Biochemist: The target is the Large polyvalent protein associated domain-containing protein from Alistipes, or possibly one domain of it: MMYSVSTELYEEVVTRLAEAIGGGSYFSGSLTFDREGIECRLTASVIVYRRRESYPEGDRDAIADLVPVWWEFHTTGPEGEMLNDFTFSEVRALF

The starting design is a 65-residue minibinder: SNQSQKAALEVVIVYVERLLEARKRGEPDAEEQIRYMKIVLRSAEEHIKDPEIKAIIRELLRLLQ

Where do they meet?

Structural biologist: Mostly on the target's strands, where the aromatics Y26, Y49, W70 and W71 accompany I47, V67, V69 and the small polar S28 and S45. The binder's first helix reaches W71, V69 and Y49, while its second runs from Y26 to W70. Every structure and outcome here is computed rather than measured.

Biochemist: The first candidate carries Y36Q, in the binder's second helix. What happens?

Structural biologist: The tyrosine rests against target S25 and Y26. The candidate scores below the start, which remains the parent. No reliable pose emerges, but glutamine plausibly lacks the broad face that lies against another ring.

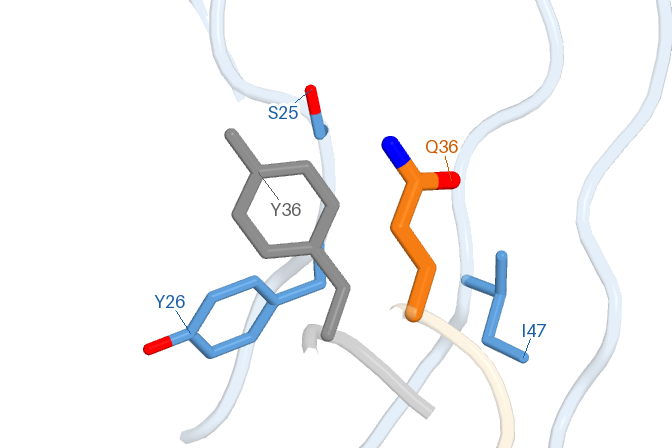
Binder Y36Q near target S25, Y26 and I47, with the old side chain gray, the new one orange and target residues blue. Here and below, any dashes link polar atoms that lie close in one sampled model; the text follows the consensus of the predictions, so the two can differ.

Biochemist: What about S4E, early in the first helix?

Structural biologist: The serine touches only target W71. This candidate comes out far ahead in the prediction and becomes the parent. Glutamate keeps that contact, reaches target T87 and hydrogen-bonds to the backbone of F88 and S89, while binder A8 now meets target W71. The longer side chain probably brings its carboxylate within reach of backbone NH groups.

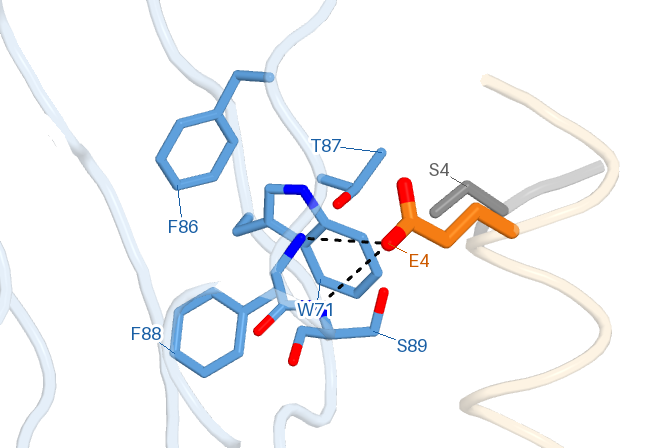
Binder S4E with target W71 and F86 through S89.

Biochemist: With E4 in place, how does Y36F fare?

Structural biologist: It removes the hydroxyl from the ring lying on target S25 and Y26, and it scores below the parent. Phenylalanine retains both neighbours, though the distant binder E4 loses its hydrogen bond to target F88. The hydroxyl seems useful, but the local contacts don't show why.

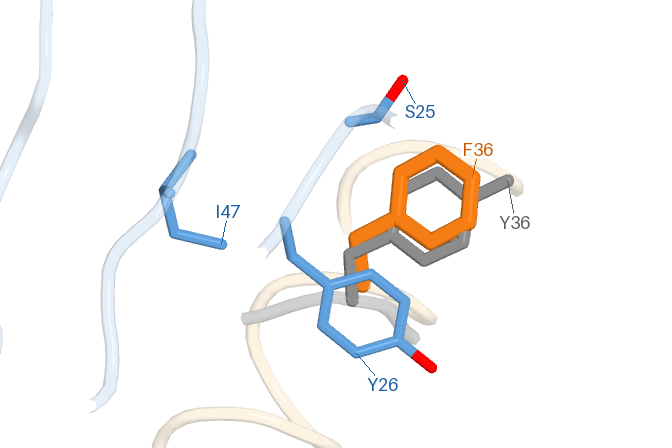
Binder Y36F beside target S25, Y26 and I47.

Biochemist: And Y36Q on this same parent?

Structural biologist: Again the tyrosine over target S25 and Y26 goes, and here the candidate falls far behind. Its placement is uncertain. Considering both substitutes, I infer that the position favors the whole tyrosine, ring and hydroxyl together.

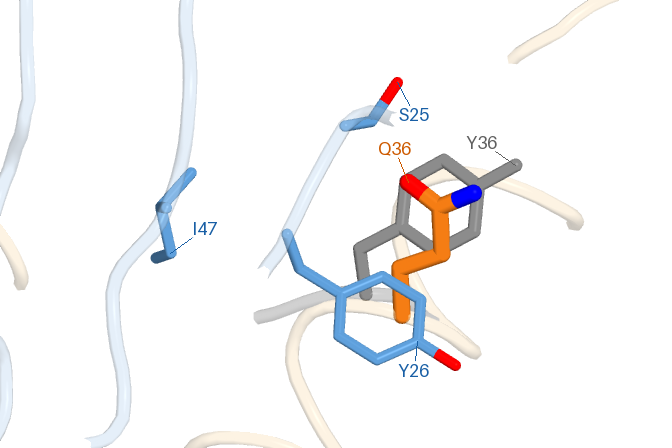
Y36Q in the E4 binder, with target S25, Y26 and I47.

Biochemist: What does L41F do in the second helix?

Structural biologist: The leucine only grazes target V69. The candidate scores about level with the parent, so leucine stays. Phenylalanine makes fuller contact with V69, but binder A44 comes away from target W70, and the gain and loss may cancel.

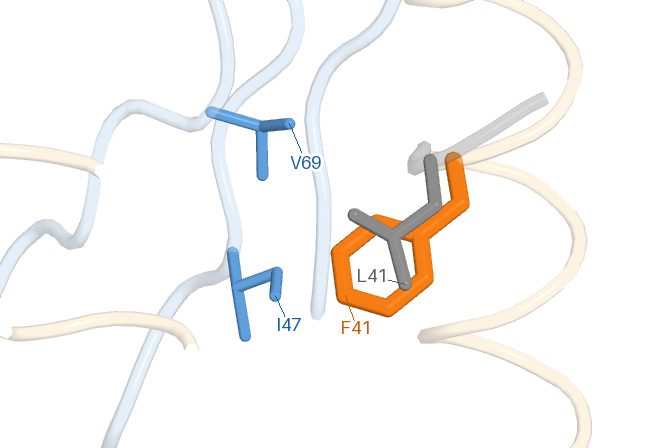
Binder L41F near target I47 and V69.

Biochemist: Suppose the charge at binder position 4 is reversed, with E4R?

Structural biologist: Glutamate lies against target W71 and T87 and bonds to the backbone of F88 and S89. Arginine scores far below it. It still touches W71 and finds the backbone of target F86, but the other contacts disappear, as does binder A8's contact with W71. Arginine's side chain donates hydrogen bonds where glutamate's accepts them, so length alone is probably insufficient.

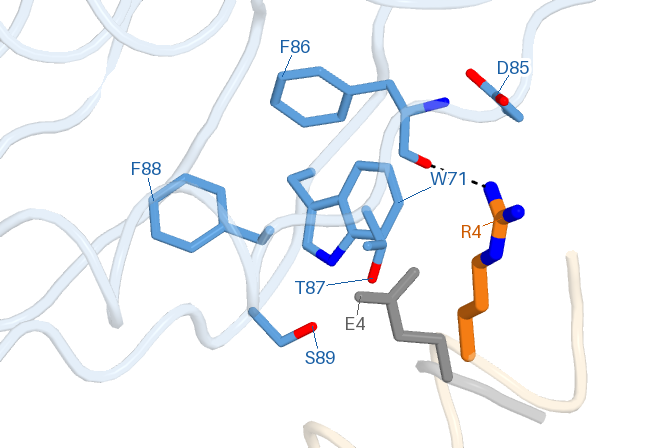
Binder E4R with target W71 and D85 through S89.

Biochemist: Further along the first helix, what about Y15N?

Structural biologist: That tyrosine covers target Y49 and V67 and hydrogen-bonds to D65. The mutation comes out behind. Asparagine bonds to target Y26 and Y49 in a shifted pose: binder V11 and V12 gain contacts, while E4 loses target W71, T87 and its bond to F88. The large ring may help hold the whole helix in position.

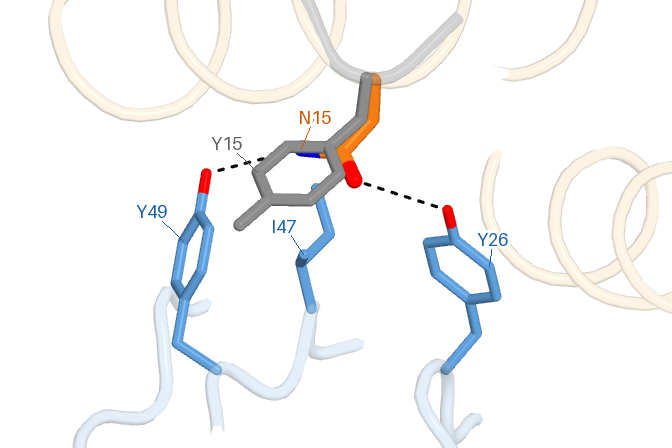
Y15N with target Y26, I47 and Y49, the old binder overlaid on the new pose.

Biochemist: And I48A, in the loop after the second helix?

Structural biologist: Isoleucine sits against target W70. Alanine scores above it, so the parent now carries E4 and A48. The smaller residue still touches W70, and binder H47 gains contact with target T43. Removing branched bulk may let the end of the helix settle closer.

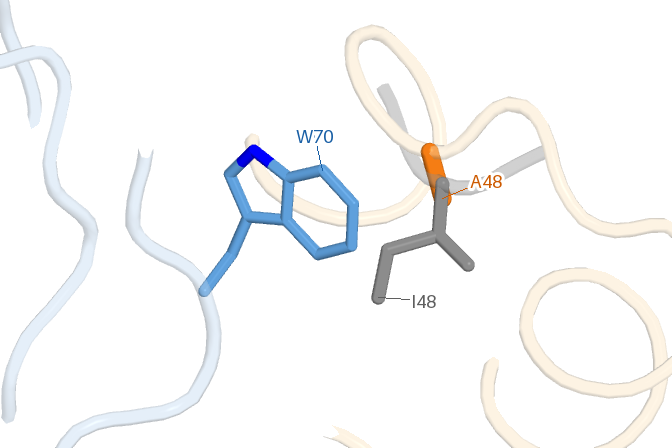
Binder I48A beside target W70.

Biochemist: How does S43Q compare with that parent?

Structural biologist: This second-helix serine hydrogen-bonds to target S28 and S45. The candidate comes out far behind. Glutamine touches and bonds to S28 but no longer bonds to S45. It is probably too long for a spot where helix and sheet approach closely.

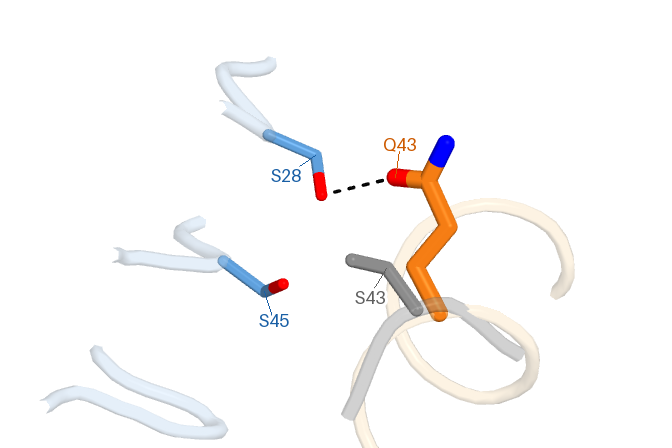
Binder S43Q facing target S28 and S45.

Biochemist: What if E4S restores the binder's original serine?

Structural biologist: In this parent, glutamate rests on target W71 and T87. The reversion scores far below it and yields no dependable pose. That fits the idea that serine is too short to span this patch.

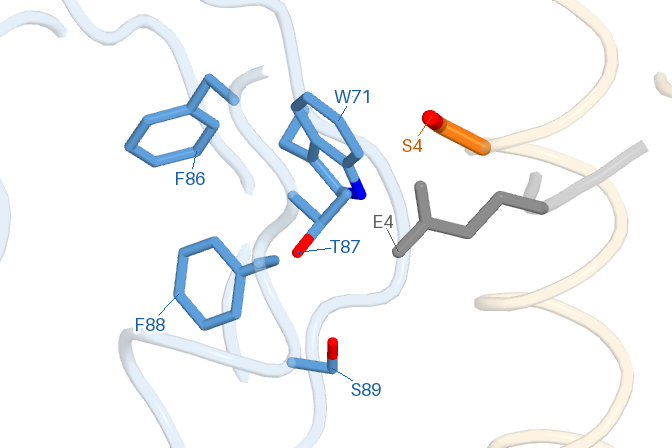
Binder E4S with target W71 and F86 through S89.

Biochemist: What about another glutamate one helical turn along, A8E?

Structural biologist: The alanine touches target W71. This mutation comes out behind in the prediction. The new glutamate meets target P68 and hydrogen-bonds to W71, but binder Q5 stops packing against W71, and E4 trades its packing on target T87 for a hydrogen bond. The added polar contacts apparently don't repay the disturbance to their neighbours.

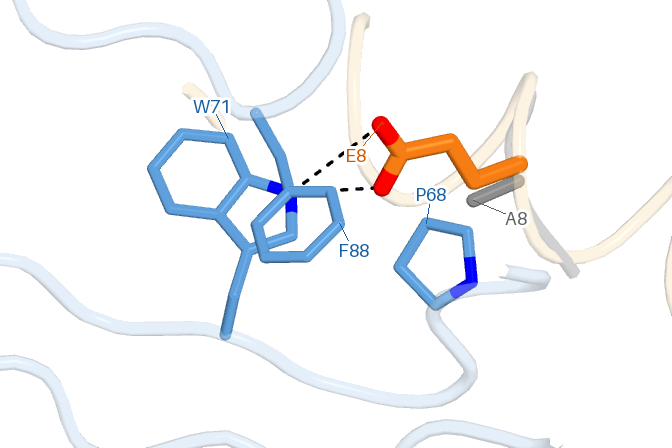
Binder A8E among target P68, W71 and F88.

Biochemist: And Q5S, in the same helix?

Structural biologist: Glutamine lies along target W70 and W71 and hydrogen-bonds to the W71 backbone. Serine scores far below the parent. The binder cannot be placed with confidence, but such a short side chain presumably cannot both cover the tryptophans and reach the backbone.

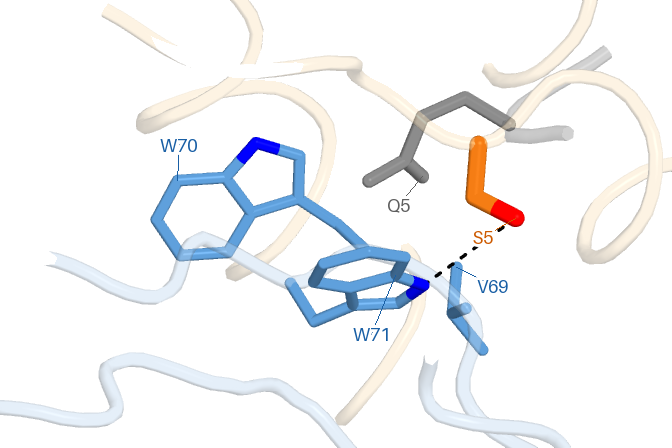
Binder Q5S near target V69, W70 and W71.

Biochemist: Back at binder position 15, how does Y15E do?

Structural biologist: Here the tyrosine leans on target Y49 and V67. The candidate lands far behind. Glutamate bonds to target Y26 and the pose moves. Binder V11 and V12 again pick up contacts, while E4 leaves target W71 and T87, and Q5 leaves target W70. As with asparagine, a smaller polar group seems unable to keep the helix seated.

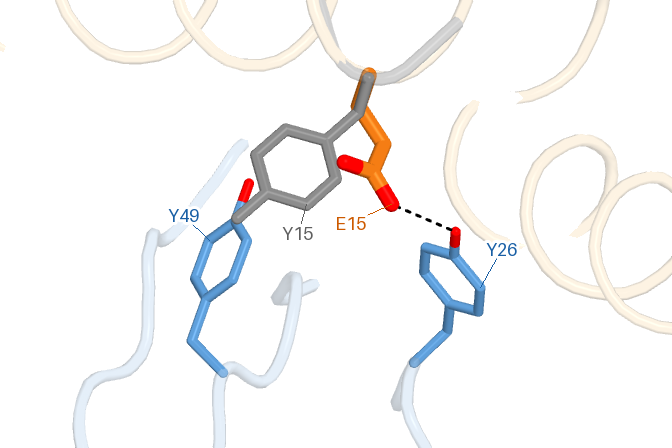
Y15E with target Y26 and Y49, the old binder overlaid on the new pose.

Biochemist: What happens with S43A?

Structural biologist: It removes the hydroxyl that bonds to target S28 and S45. The candidate comes out ahead, and A43 joins E4 and A48 in the parent. Alanine only brushes those serines, so the contacts don't explain the gain. It favors helices and has no hydroxyl to strip of water, which may outweigh the lost bonds. Given the glutamine result, small size seems to matter more than hydrogen bonding.

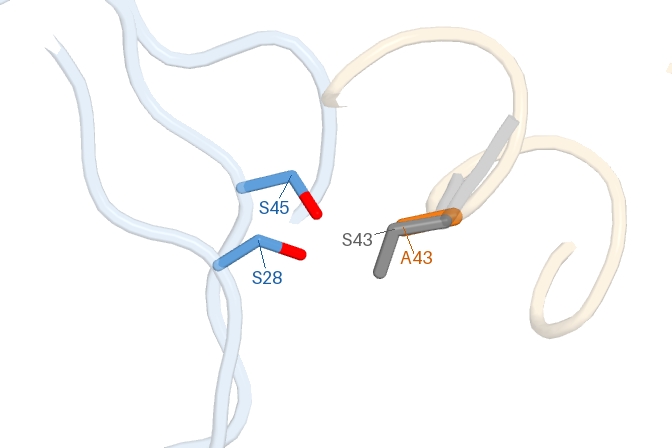
Binder S43A facing target S28 and S45.

Biochemist: And V40M, in the middle of the second helix's contact face?

Structural biologist: Valine nestles among target Y26, S45, I47 and V69. Methionine scores far below it, with no trustworthy pose to inspect. Both are hydrophobic, so shape is the likely problem: the longer chain may overfill the space.

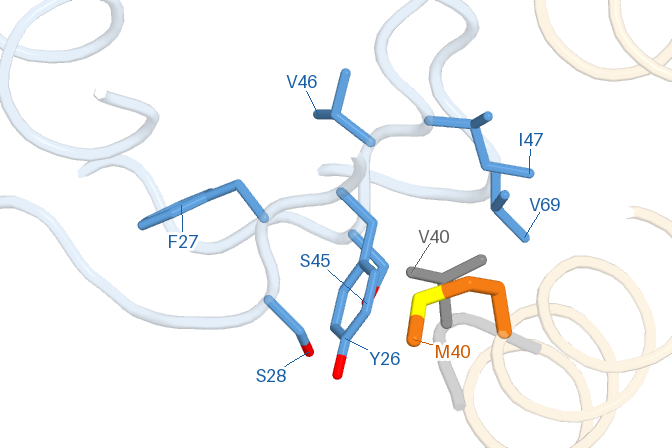
Binder V40M with target residues including Y26, S45, I47 and V69.

Biochemist: How does Q5A fare?

Structural biologist: The binder's glutamine still contacts target W70 and W71 and bonds to the W71 backbone. Alanine comes out far behind, and its pose is uncertain. Like serine, it probably lacks the reach, and it has no side-chain group for that hydrogen bond.

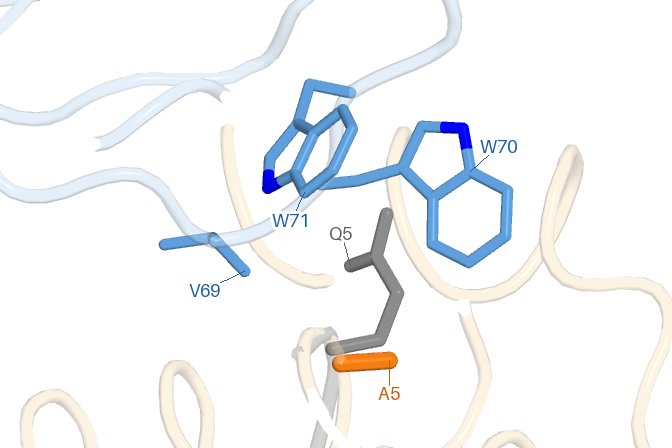
Q5A with target V69, W70 and W71, the variant overlaid on the parent's pose.

Biochemist: Which candidate ranks highest overall?

Structural biologist: The one combining S4E, I48A and S43A. It scores far above the start, and its interface is predicted with confidence: SNQEQKAALEVVIVYVERLLEARKRGEPDAEEQIRYMKIVLRAAEEHAKDPEIKAIIRELLRLLQ

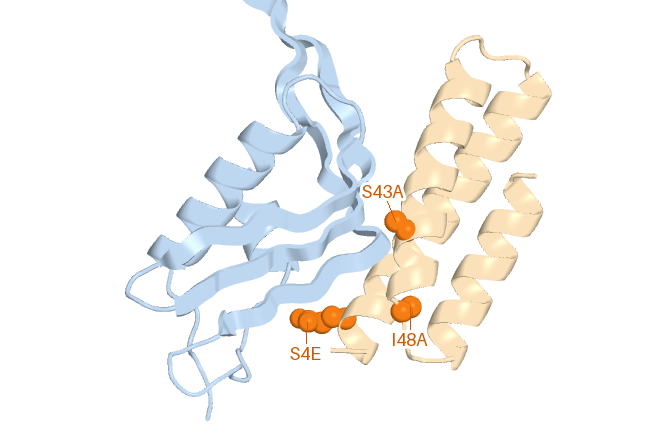
The final complex, target pale blue and binder pale orange, with the side chains from S4E, S43A and I48A as orange spheres.

Biochemist: So what does this target want from a binder?

Structural biologist: On the first helix, the predictions favor glutamate at 4 against target W71 and T87, and glutamine at 5 to cover both tryptophans and bond to the W71 backbone. Tyrosine at 15 suits target Y49, V67 and D65. On the second helix, they favor tyrosine at 36 over target S25 and Y26, and a compact valine at 40 among target Y26, S45, I47 and V69. Binder V12, M37, I39, A44 and H47 also line the interface, though no candidate varies them.

Alanine is preferred at binder positions 8, 43 and 48 over the alternatives seen, while phenylalanine at 41 offers no clear advantage over leucine. The predictions argue against serine or arginine at 4, shortening 5, replacing either interface tyrosine with the residues tried, and longer side chains at 8, 40 or 43. Overall they favor long or aromatic side chains where the binder must reach across the target, and small ones where the two appear to sit close.